The binder covered a mostly helical surface of the chromosome partitioning protein ParB from Alphaproteobacteria. There, a row of glutamates ran beside a small hydrophobic patch of leucine and methionine, with a loop at its edge.

Target sequence: MRIIDVPLNKIYVPTGKRKTLEPDKVETLAEDILENGLQVPIYVRLGKDRYVLVDGLHRVEAMKMLGEDMIEAKVVQAQKH

Starting minibinder, 71 residues: SRRVRRRVYRRVIKRFVRAGNYRLVREVLRKARRLLGPEVLRRLEAYLEAVRRGDEGGEAAFEAIDESEED

In silico complex, binder last:
């Protein structure tokens, strides 16, 4: 499974996932990423004109907070249902 | 937000300075120069100069960065 760089502005976050966002965790994670780099890629699936976030909401938001433009991601198959 | 971003960068830079890891300080400053604007960068550079001189007042100036850019 390949890791690719995906533009953060091309990642759609499903509305249900946004409810799990914890701002304090985003800040703590951003500090860790700035110190150590992003250690675990996010998971996305391919949409029509964008990527759809599967996993890694806090990592996406932390990278945005740090002012990054791109994030490492793995592209996964659409879920069965 | 800009305020949270400044706080994150300030905390990480301070942690690296206290640990003596100035290679990583330089790397983070390169990112900060692109993102944080000239006033914040000037204050960061003043802090680092004060630390090199052993001046305890530099920490207070560094802490004030979050308060000067709330817009």
């Amino acid at each position: 499974m390949r890791i690719i760089d995906v533009p953060l502005n091309k990642i759609y976050v499903p509305t249900g996932k946004r409810k799990t966002l914890e701002p304090d965790k985003v800040e703590t994670l951003a500090e860790d990423i700035l110190e150590n780099g992003l250690q675990v890629p996010i998971y996305v699936r391919l949409g029509k004109d964008r990527y759809v976030l599967v996993d890694g909401l806090h990592r996406v938001e932390a990278m945005k907070m740090l002012g990054e433009d791109m994030i490492e991601a793995k592209v996964v198959q659409a879920q069965k249902h | 937000s800009r305020r949270v971003r400044r706080r994150v960068y300030r905390r990480v830079i301070k942690r690296f300075v206290r640990a003596g890891n100035y290679r990583l300080v330089r790397e983070v400053l390169r990112k900060a120069r692109r993102l944080l604007g000239p006033e914040v960068l000037r204050r960061l550079e003043a802090y680092l100069e004060a630390v090199r001189r052993g001046d305890e007042g530099g920490e207070a100036a560094f802490e004030a960065i979050d308060e000067s850019e709330e817009d």

The acidic row consisted of target E27, E31 and E35, the patch of L34, M65 and L66, and the loop of G67 and E68. The binder's first helix lay along the row and the patch, while its second reached the patch and the loop. All structures and outcomes here were computed rather than measured, so every statement about binding is a prediction. Each variant was made by editing the parent sequence, meaning the best binder up to that point, and was compared with it.

In the model, F to L at position 16 appeared to leave the binder better at binding the target. The phenylalanine, on the first helix, had rested against target E35. The smaller leucine only grazed that glutamate, and binder L24 on the second helix settled against it instead. Removing the ring may have let the neighbouring side chains fit more comfortably. The edit was carried forward.

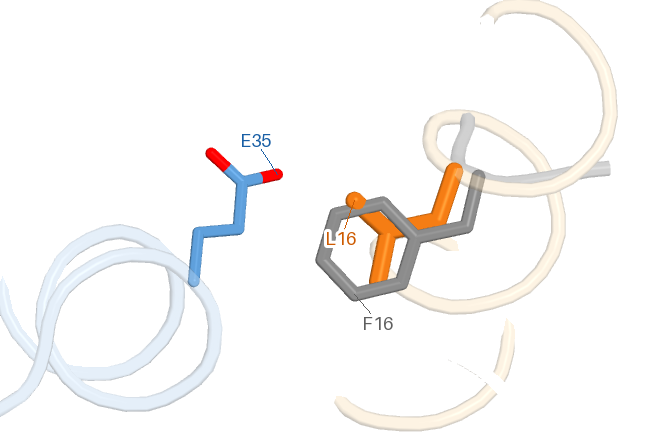
F to L at position 16 beside target E35, with the old side chain gray, the new one orange and the target blue. Here and below, any dashes link polar atoms that lie close in one sampled model; the description keeps to bonds found in a majority of the models.

The substitution of R to I at position 15 was predicted to reduce affinity sharply. This first-helix arginine had formed salt bridges with target E31 and E35, and with isoleucine the binder could not be placed reliably. A short hydrocarbon side chain cannot pair with carboxylates, which probably accounted for the loss. The parent sequence kept R15.

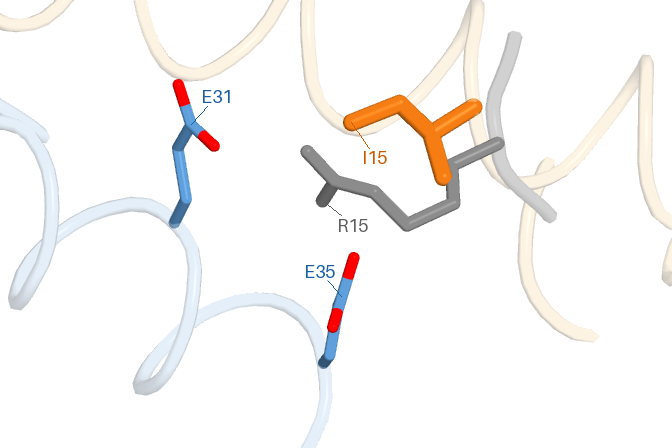
R to I at position 15, overlaid on the parent's pose near target E31 and E35.

With Y to F at position 9, modelled binding improved. The tyrosine, on the first helix, had lain against target L34 and L66 and hydrogen-bonded to the L66 backbone. Phenylalanine kept the packing without that bond. Binder K31 also gained contact with target L34, and binder L35 with target L66, although binder R5 lost its hydrogen bond to the backbone of target K64. Closer nonpolar packing around the leucines seemed to outweigh the lost bonds, and F9 entered the parent sequence.

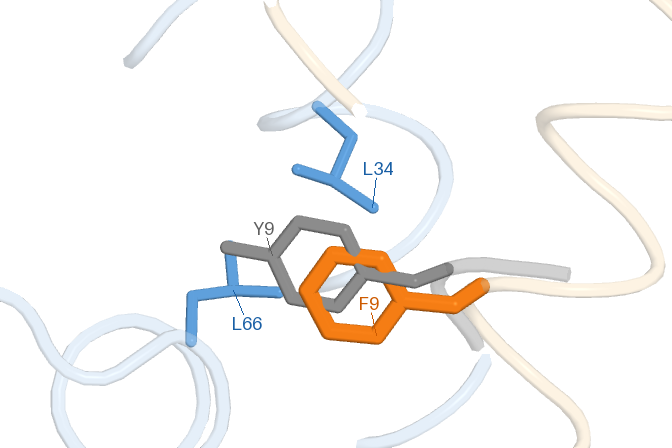
Y to F at position 9, with target L34 and L66.

For this binder, V to I at position 28 together with L to F at position 35 was predicted to hinder binding severely. Both edits enlarged second-helix side chains. Isoleucine pressed against target L34, which valine had only brushed, but phenylalanine touched target G67 without keeping leucine's contact with L66. Binder K31 also came away from target L34. The added bulk may have disturbed the helix's fit, though neither edit was tested alone. Both were dropped.

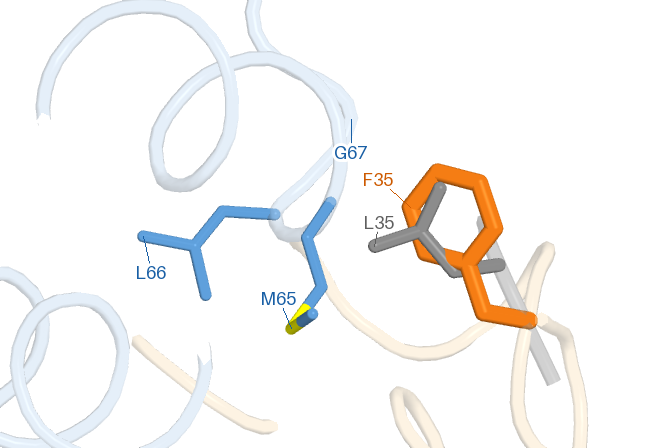
L to F at position 35, with target M65, L66 and G67.

As far as predicted binding went, R to A at position 11 was highly detrimental. From the first helix, arginine had made salt bridges to target E27 and E31 while lying along the latter. Alanine scarcely reached E31, suggesting that the position needed length, positive charge or both. R11 stayed.

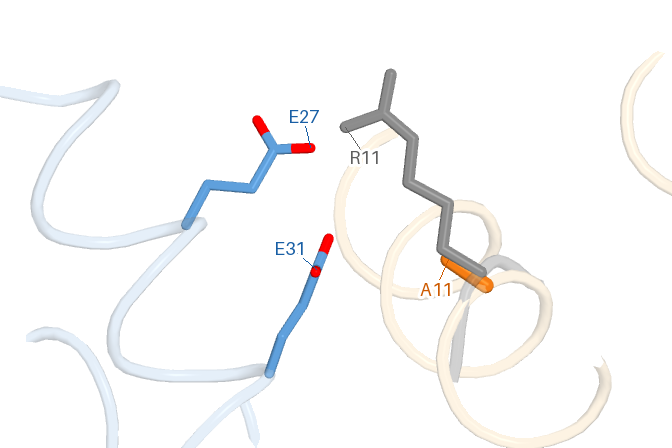
R to A at position 11, facing target E27 and E31.

Introducing V to A at position 12 greatly lowered computed binding. The valine had nestled among target E31, L34 and E35, whereas alanine reached only L34. Binder L16 gained contact with target E35, but this apparently could not make up for an underfilled space in the middle of the interface. The valine was retained.

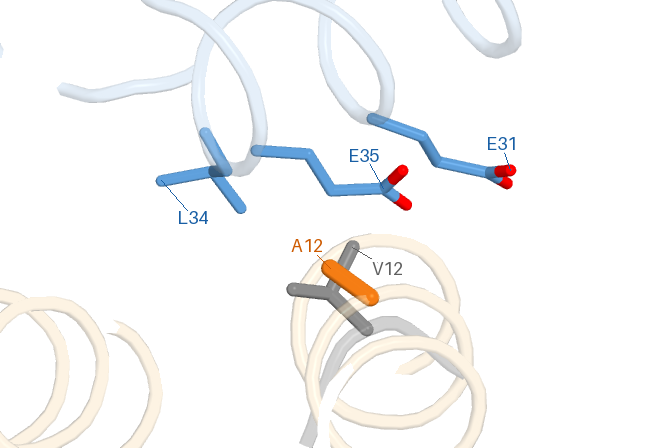
V to A at position 12, among target E31, L34 and E35.

In the model, V to R at position 12 with L to R at position 16 appeared to leave the binder far worse at binding. Valine had fitted against target E31, L34 and E35, with leucine just skimming E35, and the variant had no dependable bound arrangement. Despite the acidic surroundings, arginine may have been too large and polar for the valine's place, although the pair's effects could not be separated. Neither edit was kept.

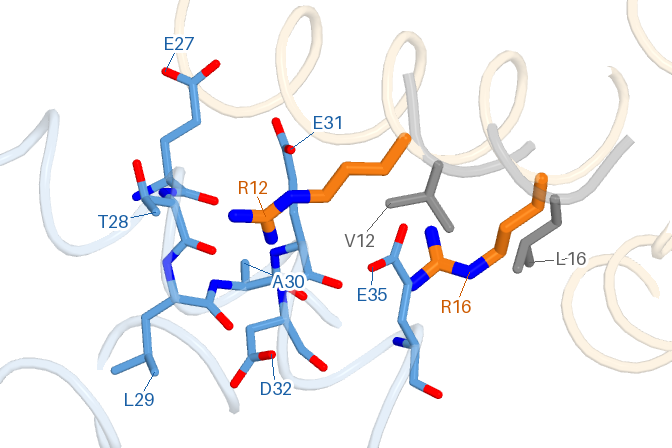
V to R at position 12 and L to R at position 16, overlaid on the parent's pose near target E27 through D32 and E35.

The substitution of R to E at position 11 markedly reduced predicted affinity. The salt bridges to target E27 and E31 disappeared, and the new glutamate made only glancing contact with E31. Like charges probably repelled, though the earlier alanine result suggested that losing arginine was damaging enough by itself. The parent sequence was unchanged.

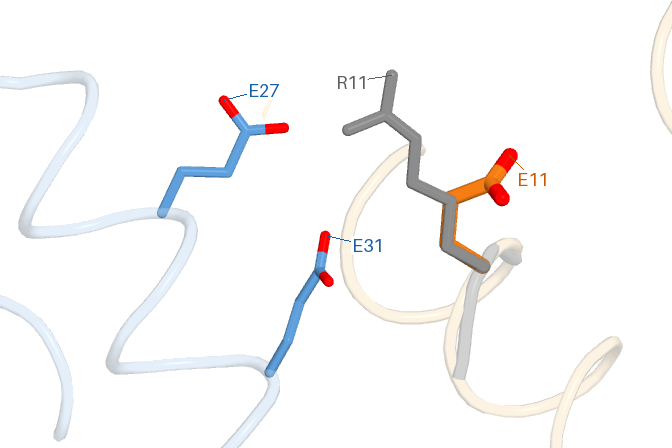
R to E at position 11, facing target E27 and E31.

With R to H at position 7 and R to K at position 15, modelled binding was badly compromised. Binder R7, on the first helix, had formed a salt bridge with target E27, which the shorter, mostly uncharged histidine hardly touched. Lysine preserved the bridge from position 15 to target E35 but not to E31. Binder V8 gained contact with target M65, while binder V12 lost target E35. Weaker pairing along the acidic row was the likely cause, and both edits were set aside.

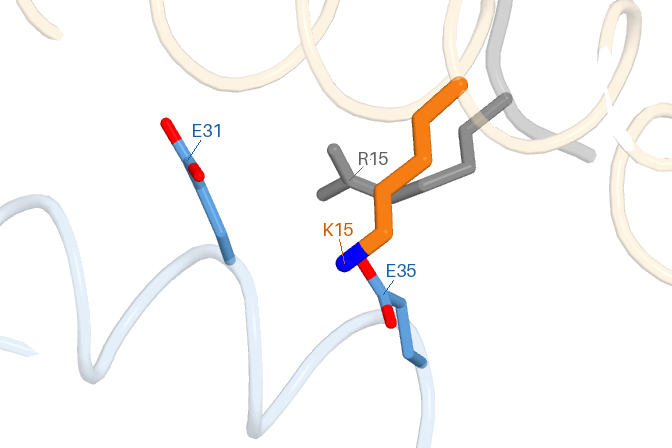
R to K at position 15, with target E31 and E35.

For this binder, V to Y at position 12 was expected to hinder binding greatly. Valine's packing against target E31, L34 and E35 gave way to a complex that could not be modelled with confidence. Taken with the alanine and arginine variants, this suggested a space suited to a compact, branched side chain. V12 remained.

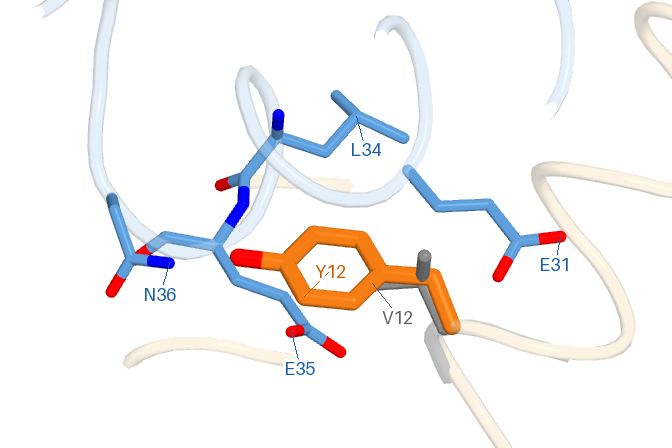
V to Y at position 12, overlaid on the parent's pose near target E31, L34, E35 and N36.

In terms of predicted binding, R to K at position 7 combined with F to V at position 9 was strongly detrimental. The arginine had paired with target E27, and the ring had covered target L34 and L66. Both replacements kept the general chemistry with less reach, which may have mattered, but no reliable placement emerged to show what went amiss. Neither was adopted.

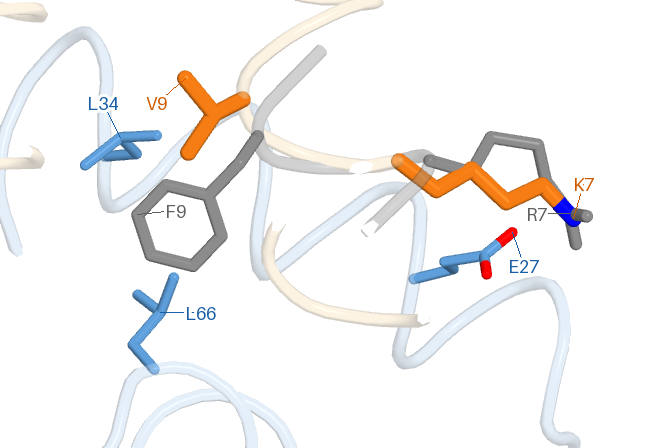
R to K at position 7 and F to V at position 9, with target E27, L34 and L66.

Introducing R to L at position 5 and L to K at position 24 raised computed binding substantially. On the first helix, leucine kept arginine's packing against target M65 while giving up its backbone hydrogen bond. On the second, lysine lay against target E35, which the old leucine had by then only grazed. Binder K31 gained a hydrogen bond to the backbone of target L66, while binder V8, F9 and L35 lost contact with target E27, L66 and G67, respectively. Leucine plausibly suited the nonpolar methionine and lysine the acidic row, although no new salt bridge appeared. Both edits were carried forward, their separate shares unknown.

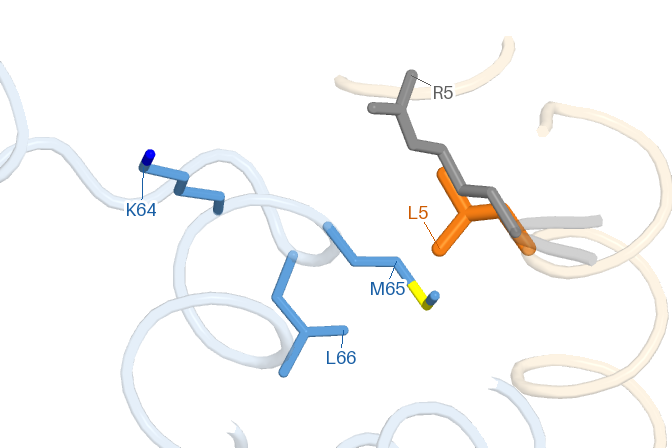
R to L at position 5, with target K64, M65 and L66.

In the model, K to D at position 31 with R to E at position 34 appeared to leave the binder much worse at binding. The lysine had lain across target L34 and L66, bonded to the L66 backbone and formed a salt bridge with E68, while the arginine had merely brushed target G67. The variant's position on the target was uncertain, perhaps because the new acids on the second helix were repelled by target E68. Both edits were discarded.

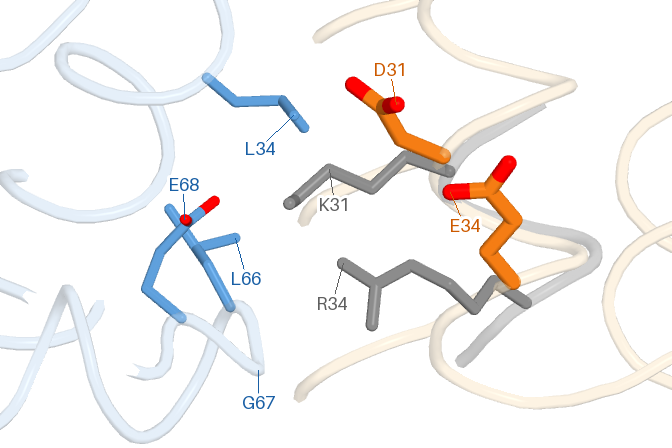
K to D at position 31 and R to E at position 34, overlaid on the parent's pose near target L34, L66, G67 and E68.

The substitution of K to F at position 31 was predicted to reduce affinity steeply. The ring rested against target L34 and E68 but could supply neither lysine's hydrogen bond nor its salt bridge. Binder R34 took over the pairing with target E68, and binder V8 regained target E27, yet these contacts seemed a poor replacement. K31 was kept.

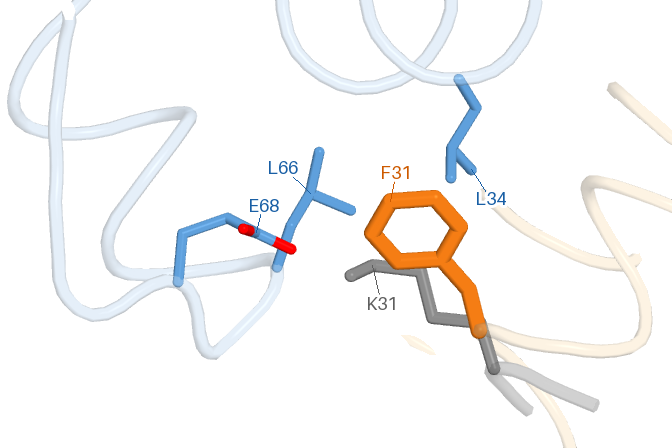
K to F at position 31, with target L34, L66 and E68.

With K to E at position 24, modelled binding was heavily compromised. Lysine had leaned on target E35, whereas glutamate held no lasting contact with the target, probably because the acids repelled each other. Binder V8 regained target E27 without rescuing the variant, and K24 stayed.

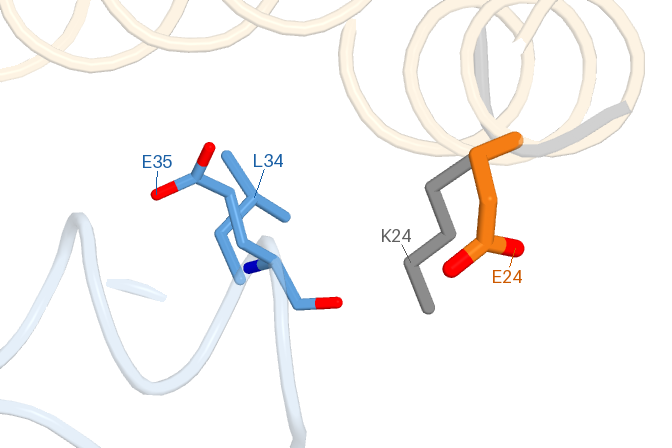
K to E at position 24, near target L34 and E35.

For this binder, L to Y at position 5 with K to R at position 31 was predicted to hinder binding severely. Position 5 shifted its contact from target M65 to L66. Arginine bonded to the backbone of target L34 and E35, abandoning lysine's contacts with L66 and E68. Binder L16 gained target E35 and binder R34 paired with target E68, but binder V4 and L35 lost target E27 and L66, respectively. The larger side chains together may have nudged the binder into a poorer fit. Neither was retained.

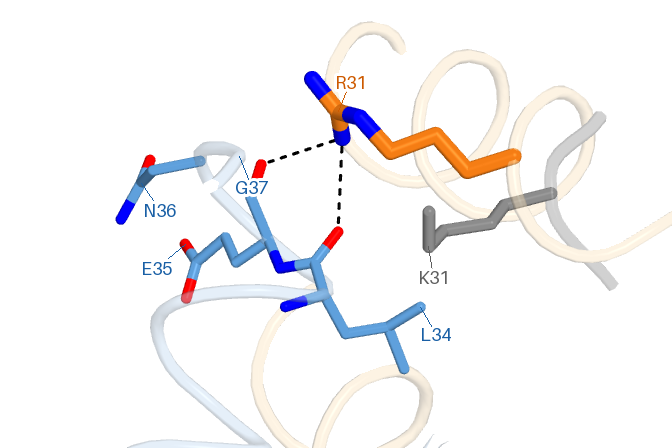
K to R at position 31, with the parent overlaid on the variant's pose near target L34, E35, N36 and G37.

As far as computed binding went, R to T at position 11 with V to F at position 28 was very detrimental. The arginine had bridged target E27 and E31, and the valine had sat against target L34. No trustworthy complex resulted. Losing R11 could have sufficed, given the earlier variants, so the ring's effect remained unclear. The parent sequence stood.

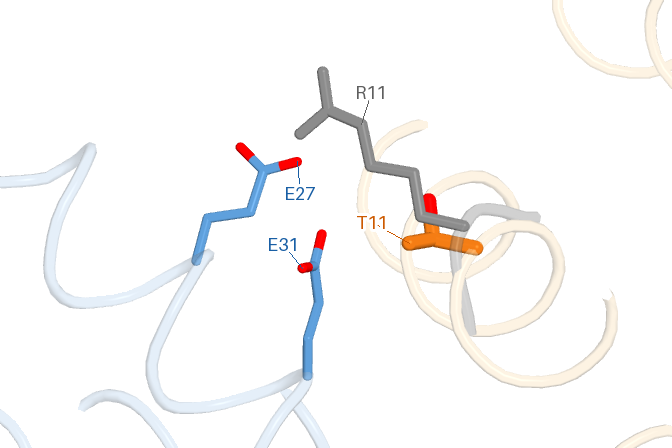
R to T at position 11, with target E27 and E31.

The best design overall combined R to L at position 5, Y to F at position 9, F to L at position 16 and L to K at position 24. It was predicted to bind far better than the start, and its interface was modelled with confidence.

Final sequence: SRRVLRRVFRRVIKRLVRAGNYRKVREVLRKARRLLGPEVLRRLEAYLEAVRRGDEGGEAAFEAIDESEED

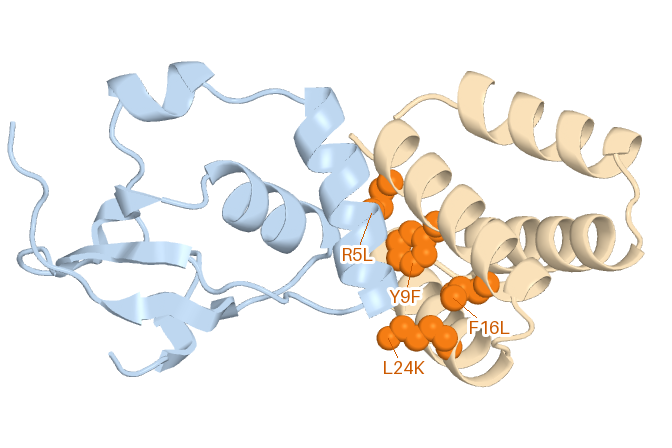
The final complex, with the target pale blue, the binder pale orange and the side chains that differ from the start as orange spheres.

The predictions favored a binder that met the target's E27, E31 and E35 with arginines at positions 7, 11 and 15, supported by lysine at 24. The evidence was firmest for R11 and R15, since R7 was only edited in pairs. They also favored a closely fitted nonpolar face: valine at 12 among target E31, L34 and E35, phenylalanine at 9 and valine at 28 against target L34, and leucines at 5 and 35 against target M65 and L66, respectively. Binder V4 and V8 completed that face but were never varied. At position 31, they preferred lysine, which joined packing on the patch to a backbone hydrogen bond and a salt bridge with target E68. They disfavored acids facing the target's glutamates, shorter replacements for the bridging arginines, shrinking or enlarging position 12 and, on the evidence of paired edits only, extra bulk at positions 28 and 35.